Changing an antibody Fv against a Cro/CI family transcriptional regulator

The target is a Cro/CI family transcriptional regulator from Betaproteobacteria, possibly one domain of it: MVRSHLVELMRRHYLKATELARLANVNRSTVAALTRDRATRVDLSALERICTVLGCGLGDLLEIVPDEPRQNDNPPTARAT

The starting Fv, with its heavy chain (HC) and light chain (LC) each numbered sequentially: VH: EVQLQQSGAELVRPGALVKLSCKASGFTLKNYPIHWVKQRPEQGLEWIGWIFAELDIIIYDPRFRGKASITADTSSNTAYLQLSSLTSEDAAVYYCATNDTFRGNSLTYWGQGTTLTVSA VL: DIQMTQSPSSLFASLGGKVTITCKASQDFSHYLAWFQHKPGKGPRLLIHYVSKLQPGIPSRFSGSGSGRDYSFSISNLEPEDIATYYCLQGSYRGTFGGGTKLEIK

Folding the sequences together gives this model.
């Protein structure tokens, strides 16, 4: 799945979502979807604008992560070895 | 070679308007953030704002809203800083600066500065 | 706005010595923290970006470190050309300079 780091980036910039949308000239709904990690489609122009305001690369904003958390949090060394 | 060449010194009257220029060479200005910085001898450096002309993104420090207007002319590869309603507080050296990449906020390259004097 | 408190405002040191300058942010911010050297009659010169990354051509006797709100800049093996005013910059979408540190060497 694709994870968005927008909440972290906005916090580090001391920047609210409404102000980011205004400065980047992107829809507030696009910013909101990225803050919720629920965006399935995003306009490439919107990503470029957001990254430009934040001074970051696209890879700083978006990351590919596993779809599920680790299914068993017990370390293997506690059981077998 | 990346260079920023700023316009020459200005002597202006209080209440006047002045437009300072920053001409880029060695890169395409619209594809990089262009920053403006004010320097008064006893006040240090003050960040004014920046423009990313390709996307029409312009960001100002709130202290300079209404005082400063940042623009760019992509056909001449030149950024501008316009200062209005000039007072003695506006007398300073003004720098333009840019990053060596369009990512990050490191201000790698600087112009030589333009001295603005405001006198009655 | 994020304020940057730079300390000290002026500093005396000996040739060959070491100095440390600090910048403290009023709040946590992005990792874009830079250090500049400024000499009269010239534009500022970038020394260090992204907290600790040395610019090409800058001697390794310059260094930077820090995280969160607290950042440090050091010059070791001081040379006469190091006489200058030094500034930190927090480079969020709206930048903020520290108040500067005037370095004198004697």
């Amino acid at each position: 799945m694709v994870r968005s780091h927008l909440v972290e980036l906005m916090r580090r910039h001391y920047l609210k979502a409404t102000e980011l949308a205004r400065l980047a000239n992107v829809n507030r709904s696009t910013v909101a979807a990225l803050t919720r990690d629920r965006a399935t489609r995003v306009d490439l122009s919107a990503l470029e604008r957001i990254c430009t305001v934040l001074g970051c690369g696209l890879g700083d904003l978006l990351e590919i992560v596993p779809d599920e958390p680790r299914q068993n949090d017990n370390p293997p060394t506690a059981r077998a070895t | 070679e990346v260079q920023l060449q700023q316009s020459g010194a200005e002597l202006v009257r209080p209440g006047a308007l002045v437009k300072l220029s920053c001409k880029a060479s060695g890169f395409t200005l619209k594809n990089y953030p262009i920053h403006w910085v004010k320097q008064r001898p006893e006040q240090g450096l003050e960040w004014i704002g920046w423009i990313f002309a390709e996307l029409d993104i312009i960001i100002y420090d709130p202290r300079f809203r209404g005082k400063a207007s940042i623009t760019a002319d992509t056909s001449s590869n030149t950024a501008y800083l316009q200062l209005s309603s000039l007072t003695s507080e506006d007398a300073a050296v003004y720098y333009c600066a840019t990053n060596d990449t369009f990512r990050g906020n490191s201000l790698t390259y600087w112009g030589q500065g333009t001295t603005l004097t405001v006198s009655a | 706005d994020i304020q940057m408190t730079q300390s000290p405002s002026s500093l005396f040191a000996s040739l060959g010595g070491k100095v440390t300058i600090t910048c403290k942010a009023s709040q946590d911010f992005s990792h874009y923290l830079a250090w500049f050297q400024h000499k009269p009659g010239k534009g500022p010169r970038l020394l260090i970006h992204y907290v600790s990354k040395l610019q090409p051509g800058i001697p390794s006797r310059f260094s930077g470190s820090g995280s969160g709100r607290d950042y440090s800049f050091s010059i070791s093996n001081l040379e006469p050309e190091d006489i200058a005013t030094y500034y930190c910059l927090q480079g969020s979408y709206r930048g903020t300079f520290g108040g500067g540190t005037k370095l004198e060497i004697k």

Nothing here is measured experimentally; all structures and binding effects are computational predictions.

Step 1. With HC Leu55 to Glu, in CDR-H2, predicted binding weakens sharply. The leucine lies against target Glu48, Arg49 and Thr52 and makes a backbone hydrogen bond with Arg49, whereas the variant cannot be placed reliably on the target. Glutamate probably gives up nonpolar contact while bringing a negative charge near target Glu48. The starting design remains the parent, the best design so far, on which the next change is made.

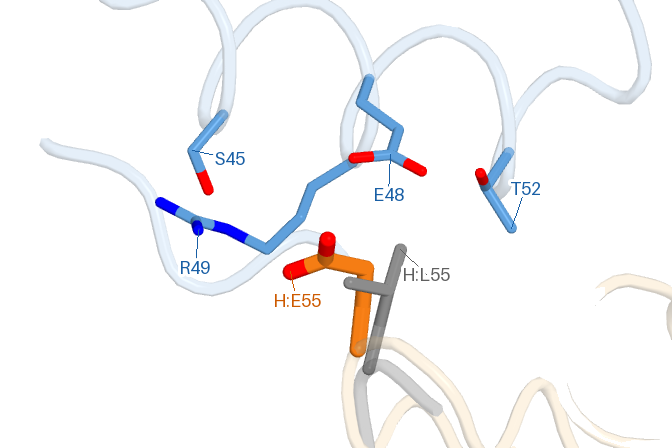
HC Leu55 to Glu beside target Glu48, Arg49 and Thr52, with the old side chain gray, the new one orange and target residues blue. Only one of the repeated predictions is pictured each time, with dashes for its possible hydrogen bonds; the text follows the consensus of the predictions, so the two can differ.

Step 2. Changing HC Trp50 to Met and LC Tyr93 to Ile presumably makes the binder far inferior to the parent. The CDR-H2 tryptophan rests on target Thr52 and Val53. The CDR-L3 tyrosine covers target Leu15, Leu23 and Val53 and has a backbone hydrogen bond to His13. No dependable complex emerges without them. Smaller side chains may not replace the broad faces of aromatic rings, though the two effects cannot be separated.

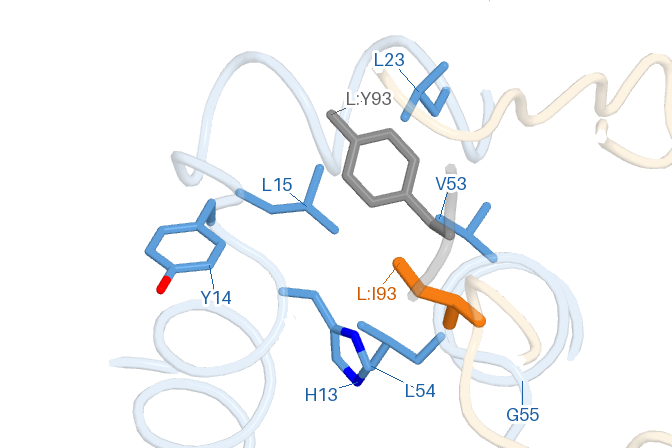
LC Tyr93 to Ile, with target His13, Leu15, Leu23 and Val53.

Step 3. Carrying HC Phe52 to Tyr, the binder is predicted to hold the target more strongly than the parent does. Either ring at this CDR-H2 position sits on target Thr52, so the added hydroxyl offers no direct explanation. Elsewhere, LC Tyr32 gains contacts with target Cys56 and Gly57, LC Ile2 shifts from target Tyr14 to His13, and LC Ser92 and Tyr93 each lose an interaction with that histidine. This variant becomes the parent.

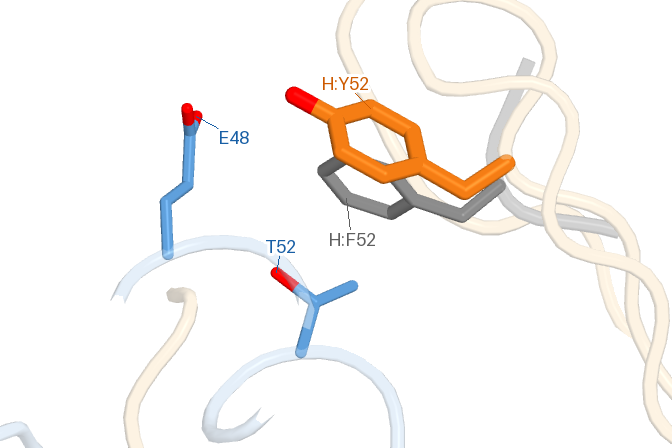
HC Phe52 to Tyr, with target Glu48 and Thr52.

Step 4. With LC Ser92 to Leu, in CDR-L3, computed binding falls steeply. In the parent, the serine hydrogen bonds to target His13; leucine can only lean against it. The hydrogen bond from LC Tyr32 to the backbone of target Gly57 also disappears, along with some packing by HC Ile59 and LC Ile2. A small polar residue seems to suit this spot better than a bulky nonpolar one.

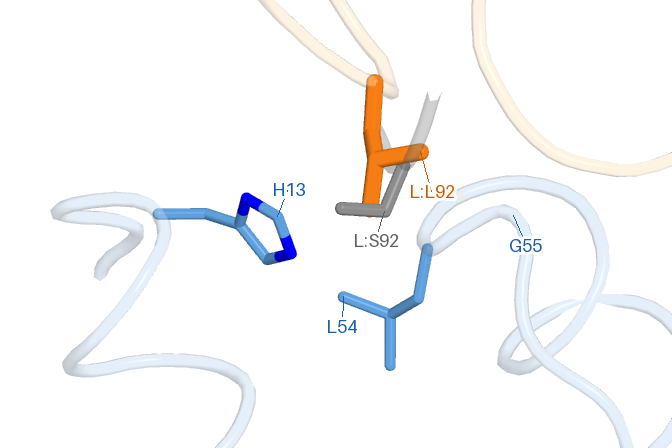
LC Ser92 to Leu, with target His13, Leu54 and Gly55.

Step 5. Together, HC Pro33 to Tyr and LC Val51 to Ala are expected to make the binder superior to the parent. The CDR-H1 proline has no lasting contact, but tyrosine reaches target Thr52, pressing against it and hydrogen bonding to its backbone. LC position 51, in CDR-L2, stays off the target, while LC Ser92 and Tyr93 recover their lost interactions with target His13. The tyrosine is a plausible cause, though neither change is tested alone. Both are carried forward.

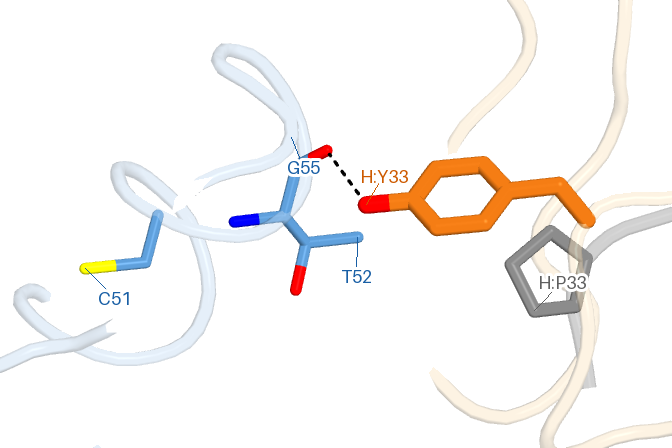
HC Pro33 to Tyr, with target Cys51, Thr52 and Gly55.

Step 6. Carrying HC Thr108 to Pro and LC Phe29 to Ile, the binder forms a much weaker modelled interaction than the parent. The CDR-H3 threonine makes no regular contact, the CDR-L1 phenylalanine only grazes target Arg12, and neither replacement engages the target. Yet several LC contacts with target His13 and Tyr14 are lost. Proline restricts the backbone and isoleucine fills less space than a ring, so either might distort a binding loop.

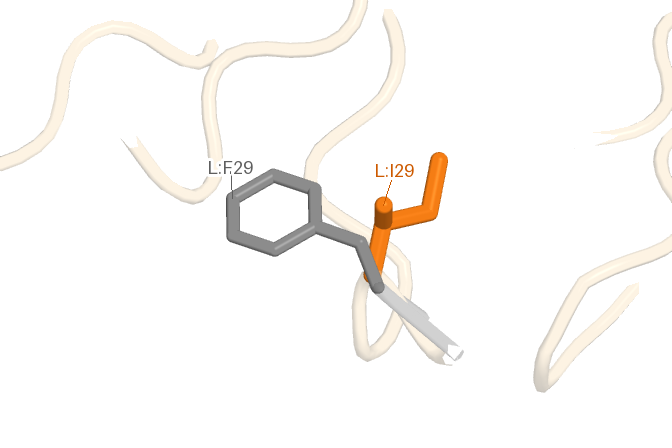
LC Phe29 to Ile, with the parent laid onto the new pose and no target residue close enough to draw.

Step 7. With LC Tyr32 to Phe, in CDR-L1, predicted binding holds steady. In the current parent this tyrosine merely brushes target Gly55, and phenylalanine makes no persistent contact. The hydroxyl appears dispensable here, but removing it brings no clear gain, so the parent is kept.

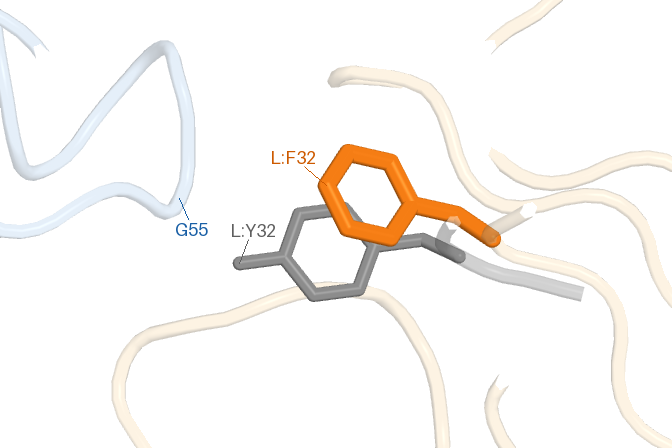
LC Tyr32 to Phe, with target Gly55.

Step 8. Changing HC Ile59 to Met presumably makes the binder inferior to the parent. Both side chains reach from CDR-H2 to target Leu23, so the contacts do not explain the drop. Branched isoleucine may simply fit with less loss of freedom than flexible methionine.

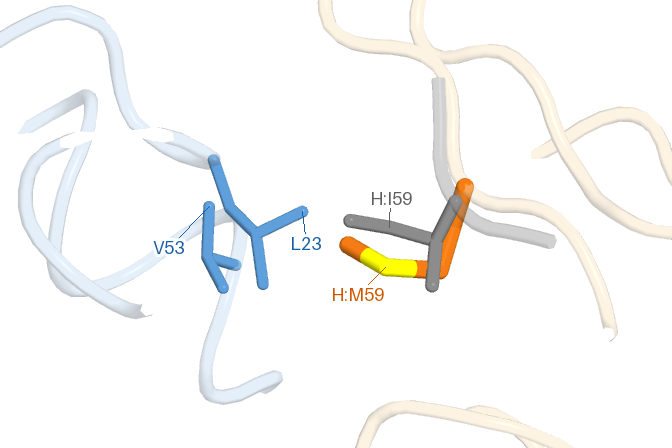
HC Ile59 to Met, with target Leu23 and Val53.

Step 9. Carrying HC Arg103 to Ser, the binder roughly matches the parent in predicted strength. The CDR-H3 arginine lies along target Gly55 and Cys56, while serine hardly reaches Gly55. A contact can evidently be present in a structure and contribute little. The parent keeps its arginine.

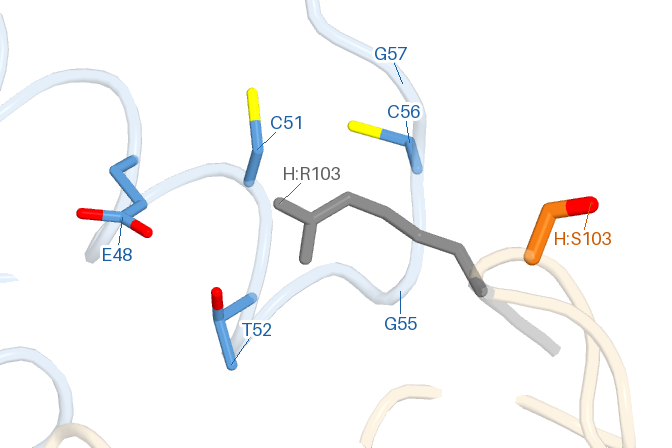
HC Arg103 to Ser, with target Thr52, Gly55 and Cys56.

Step 10. With HC Ile57 to Asp, in CDR-H2, modelled binding weakens greatly. Isoleucine nestles against target Arg49, Thr52 and Val53, and the aspartate variant finds no convincing binding position. Although the nearby arginine could in principle pair with an acid, burying a charge in place of a hydrophobic side chain probably costs too much.

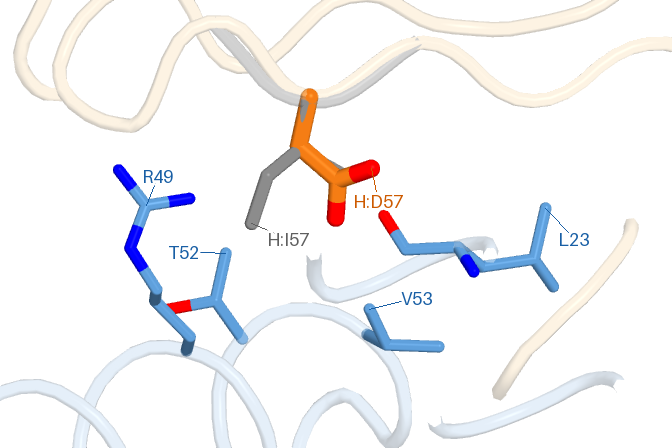
HC Ile57 to Asp, laid onto the parent's pose, with target Arg49, Thr52 and Val53.

Step 11. Changing LC Tyr93 to Asp is expected to leave the binder far inferior to the parent. Tyrosine spans target His13, Leu15, Leu23 and Val53; with aspartate, the arrangement of the complex becomes uncertain. A short, charged side chain is likely a poor cover for this largely hydrophobic patch.

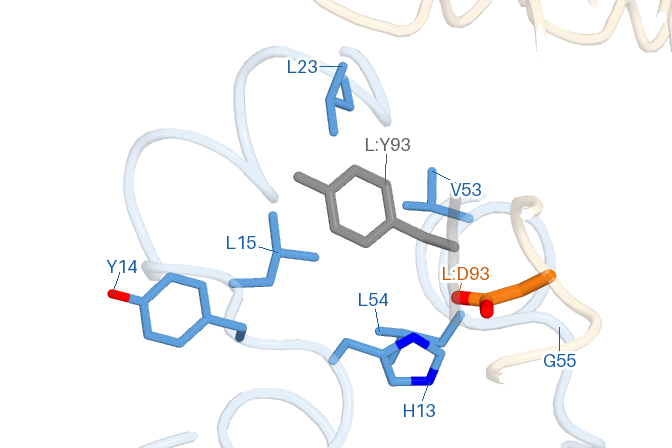
LC Tyr93 to Asp, laid onto the parent's pose, with target His13, Leu15, Leu23 and Val53.

Step 12. Carrying HC Ile57 to Ala, the binder has a far weaker computed interaction than the parent. Isoleucine's fit against target Arg49, Thr52 and Val53 again gives way to a poorly defined complex. Alanine adds no charge, so this result and the aspartate result together suggest that the position needs hydrophobic bulk.

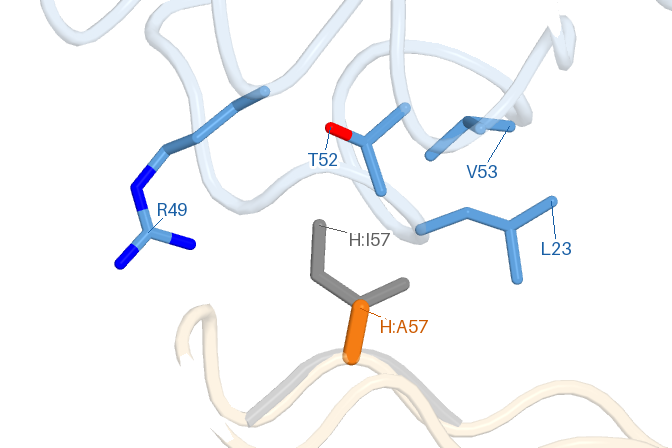
HC Ile57 to Ala, laid onto the parent's pose, with target Arg49, Thr52 and Val53.

Step 13. With HC Asn105 to Lys, in CDR-H3, predicted binding improves. Asparagine has no stable contact, whereas the longer lysine settles against target Gly55. HC Arg103 also gains packing on target Thr52, and LC Asp28 a backbone hydrogen bond to target Tyr14. No salt bridge appears, so reach may matter more than charge. This variant is the new parent.

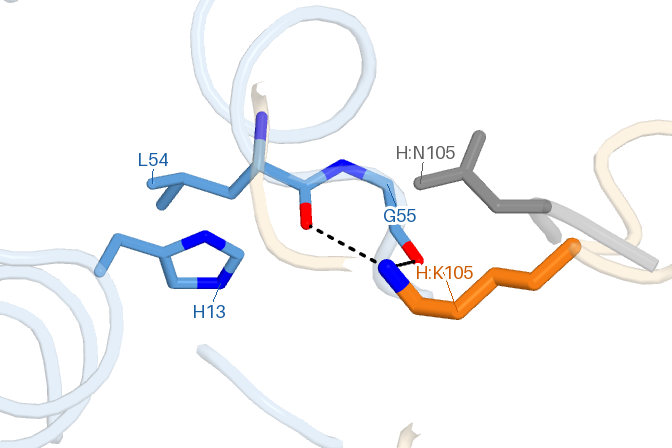
HC Asn105 to Lys, with target His13, Leu54 and Gly55.

Step 14. Changing HC Tyr32 to His and HC Asp100 to Leu presumably leaves the binder on par with the parent. These positions, in CDR-H1 and CDR-H3, do not consistently touch the target before or after. The bond between LC Asp28 and target Tyr14 is lost at no evident cost, and neither change is kept.

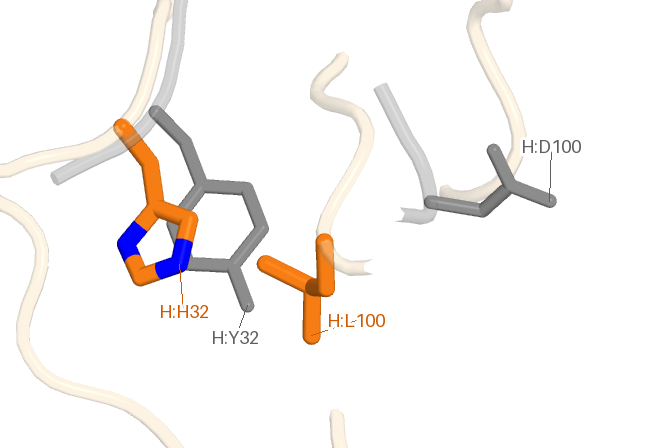
HC Tyr32 to His and HC Asp100 to Leu, with no target residue close enough to draw.

Step 15. Carrying LC Tyr93 to Asn, the binder is predicted to bind more weakly than the parent. Asparagine hydrogen bonds to the backbone of target Val53 but gives up the ring's contacts with target His13, Leu15, Leu23 and Val53. HC Lys105 also leaves target Gly55. The neutral amide seems better tolerated than aspartate, yet its hydrogen bond apparently cannot replace broad packing.

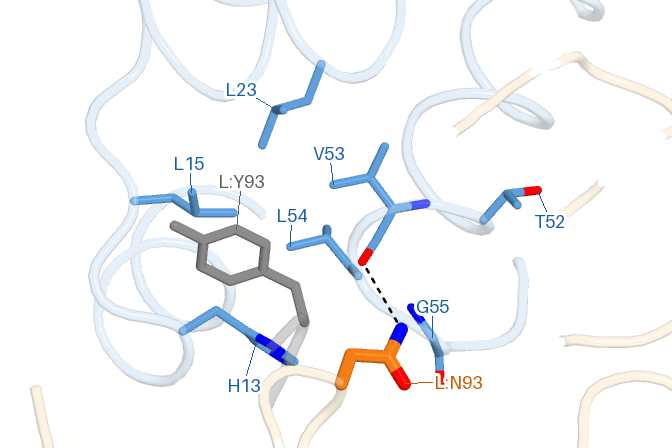
LC Tyr93 to Asn, with target His13, Leu15, Leu23 and Val53.

Step 16. With HC Leu55 to Val and HC Ile59 to Met, computed binding weakens. Valine keeps leucine's contacts with target Glu48, Arg49 and Thr52, and methionine touches target Val53 as well as Leu23, so these contacts do not account for the loss. The methionine was unfavorable alone in step 8 and may be responsible, but valine's own effect is unknown. Both changes are dropped.

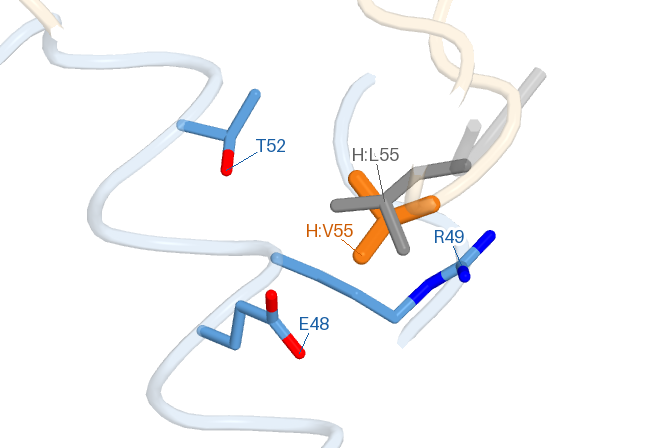
HC Leu55 to Val, with target Glu48, Arg49 and Thr52.

The best design overall comes from step 13 and is predicted to bind far better than the start, with a confidently modelled interface. It carries HC Pro33 to Tyr, HC Phe52 to Tyr, HC Asn105 to Lys and LC Val51 to Ala.

Its sequence is: VH: EVQLQQSGAELVRPGALVKLSCKASGFTLKNYYIHWVKQRPEQGLEWIGWIYAELDIIIYDPRFRGKASITADTSSNTAYLQLSSLTSEDAAVYYCATNDTFRGKSLTYWGQGTTLTVSA VL: DIQMTQSPSSLFASLGGKVTITCKASQDFSHYLAWFQHKPGKGPRLLIHYASKLQPGIPSRFSGSGSGRDYSFSISNLEPEDIATYYCLQGSYRGTFGGGTKLEIK

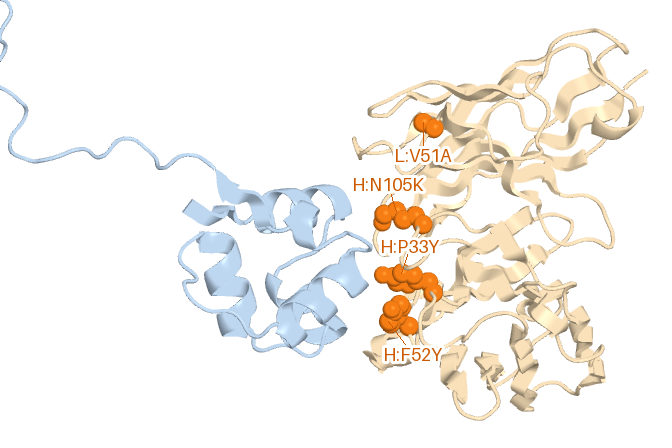
The whole final complex, with the target pale blue, the binder pale orange and side chains that differ from the start as orange spheres.

The predictions favor a binder that covers two adjoining target surfaces. On the helix bearing target Arg49, Thr52 and Val53, they favor substantial hydrophobic side chains at HC Leu55 and Ile57, with tyrosines at HC 52 and probably HC 33. On the patch formed by target His13, Leu15, Leu23 and Val53, they favor the aromatic ring of LC Tyr93, flanked by small, polar LC Ser92 and branched HC Ile59. Lysine at HC 105 extends the interface to target Gly55, while HC 103 and LC 32 appear more tolerant. The changes to avoid are acids at the hydrophobic contacts, smaller side chains at HC 57 or LC 93, nonpolar bulk at LC 92 and methionine at HC 59. Changes that could reshape a loop also call for care, even where they do not touch the target.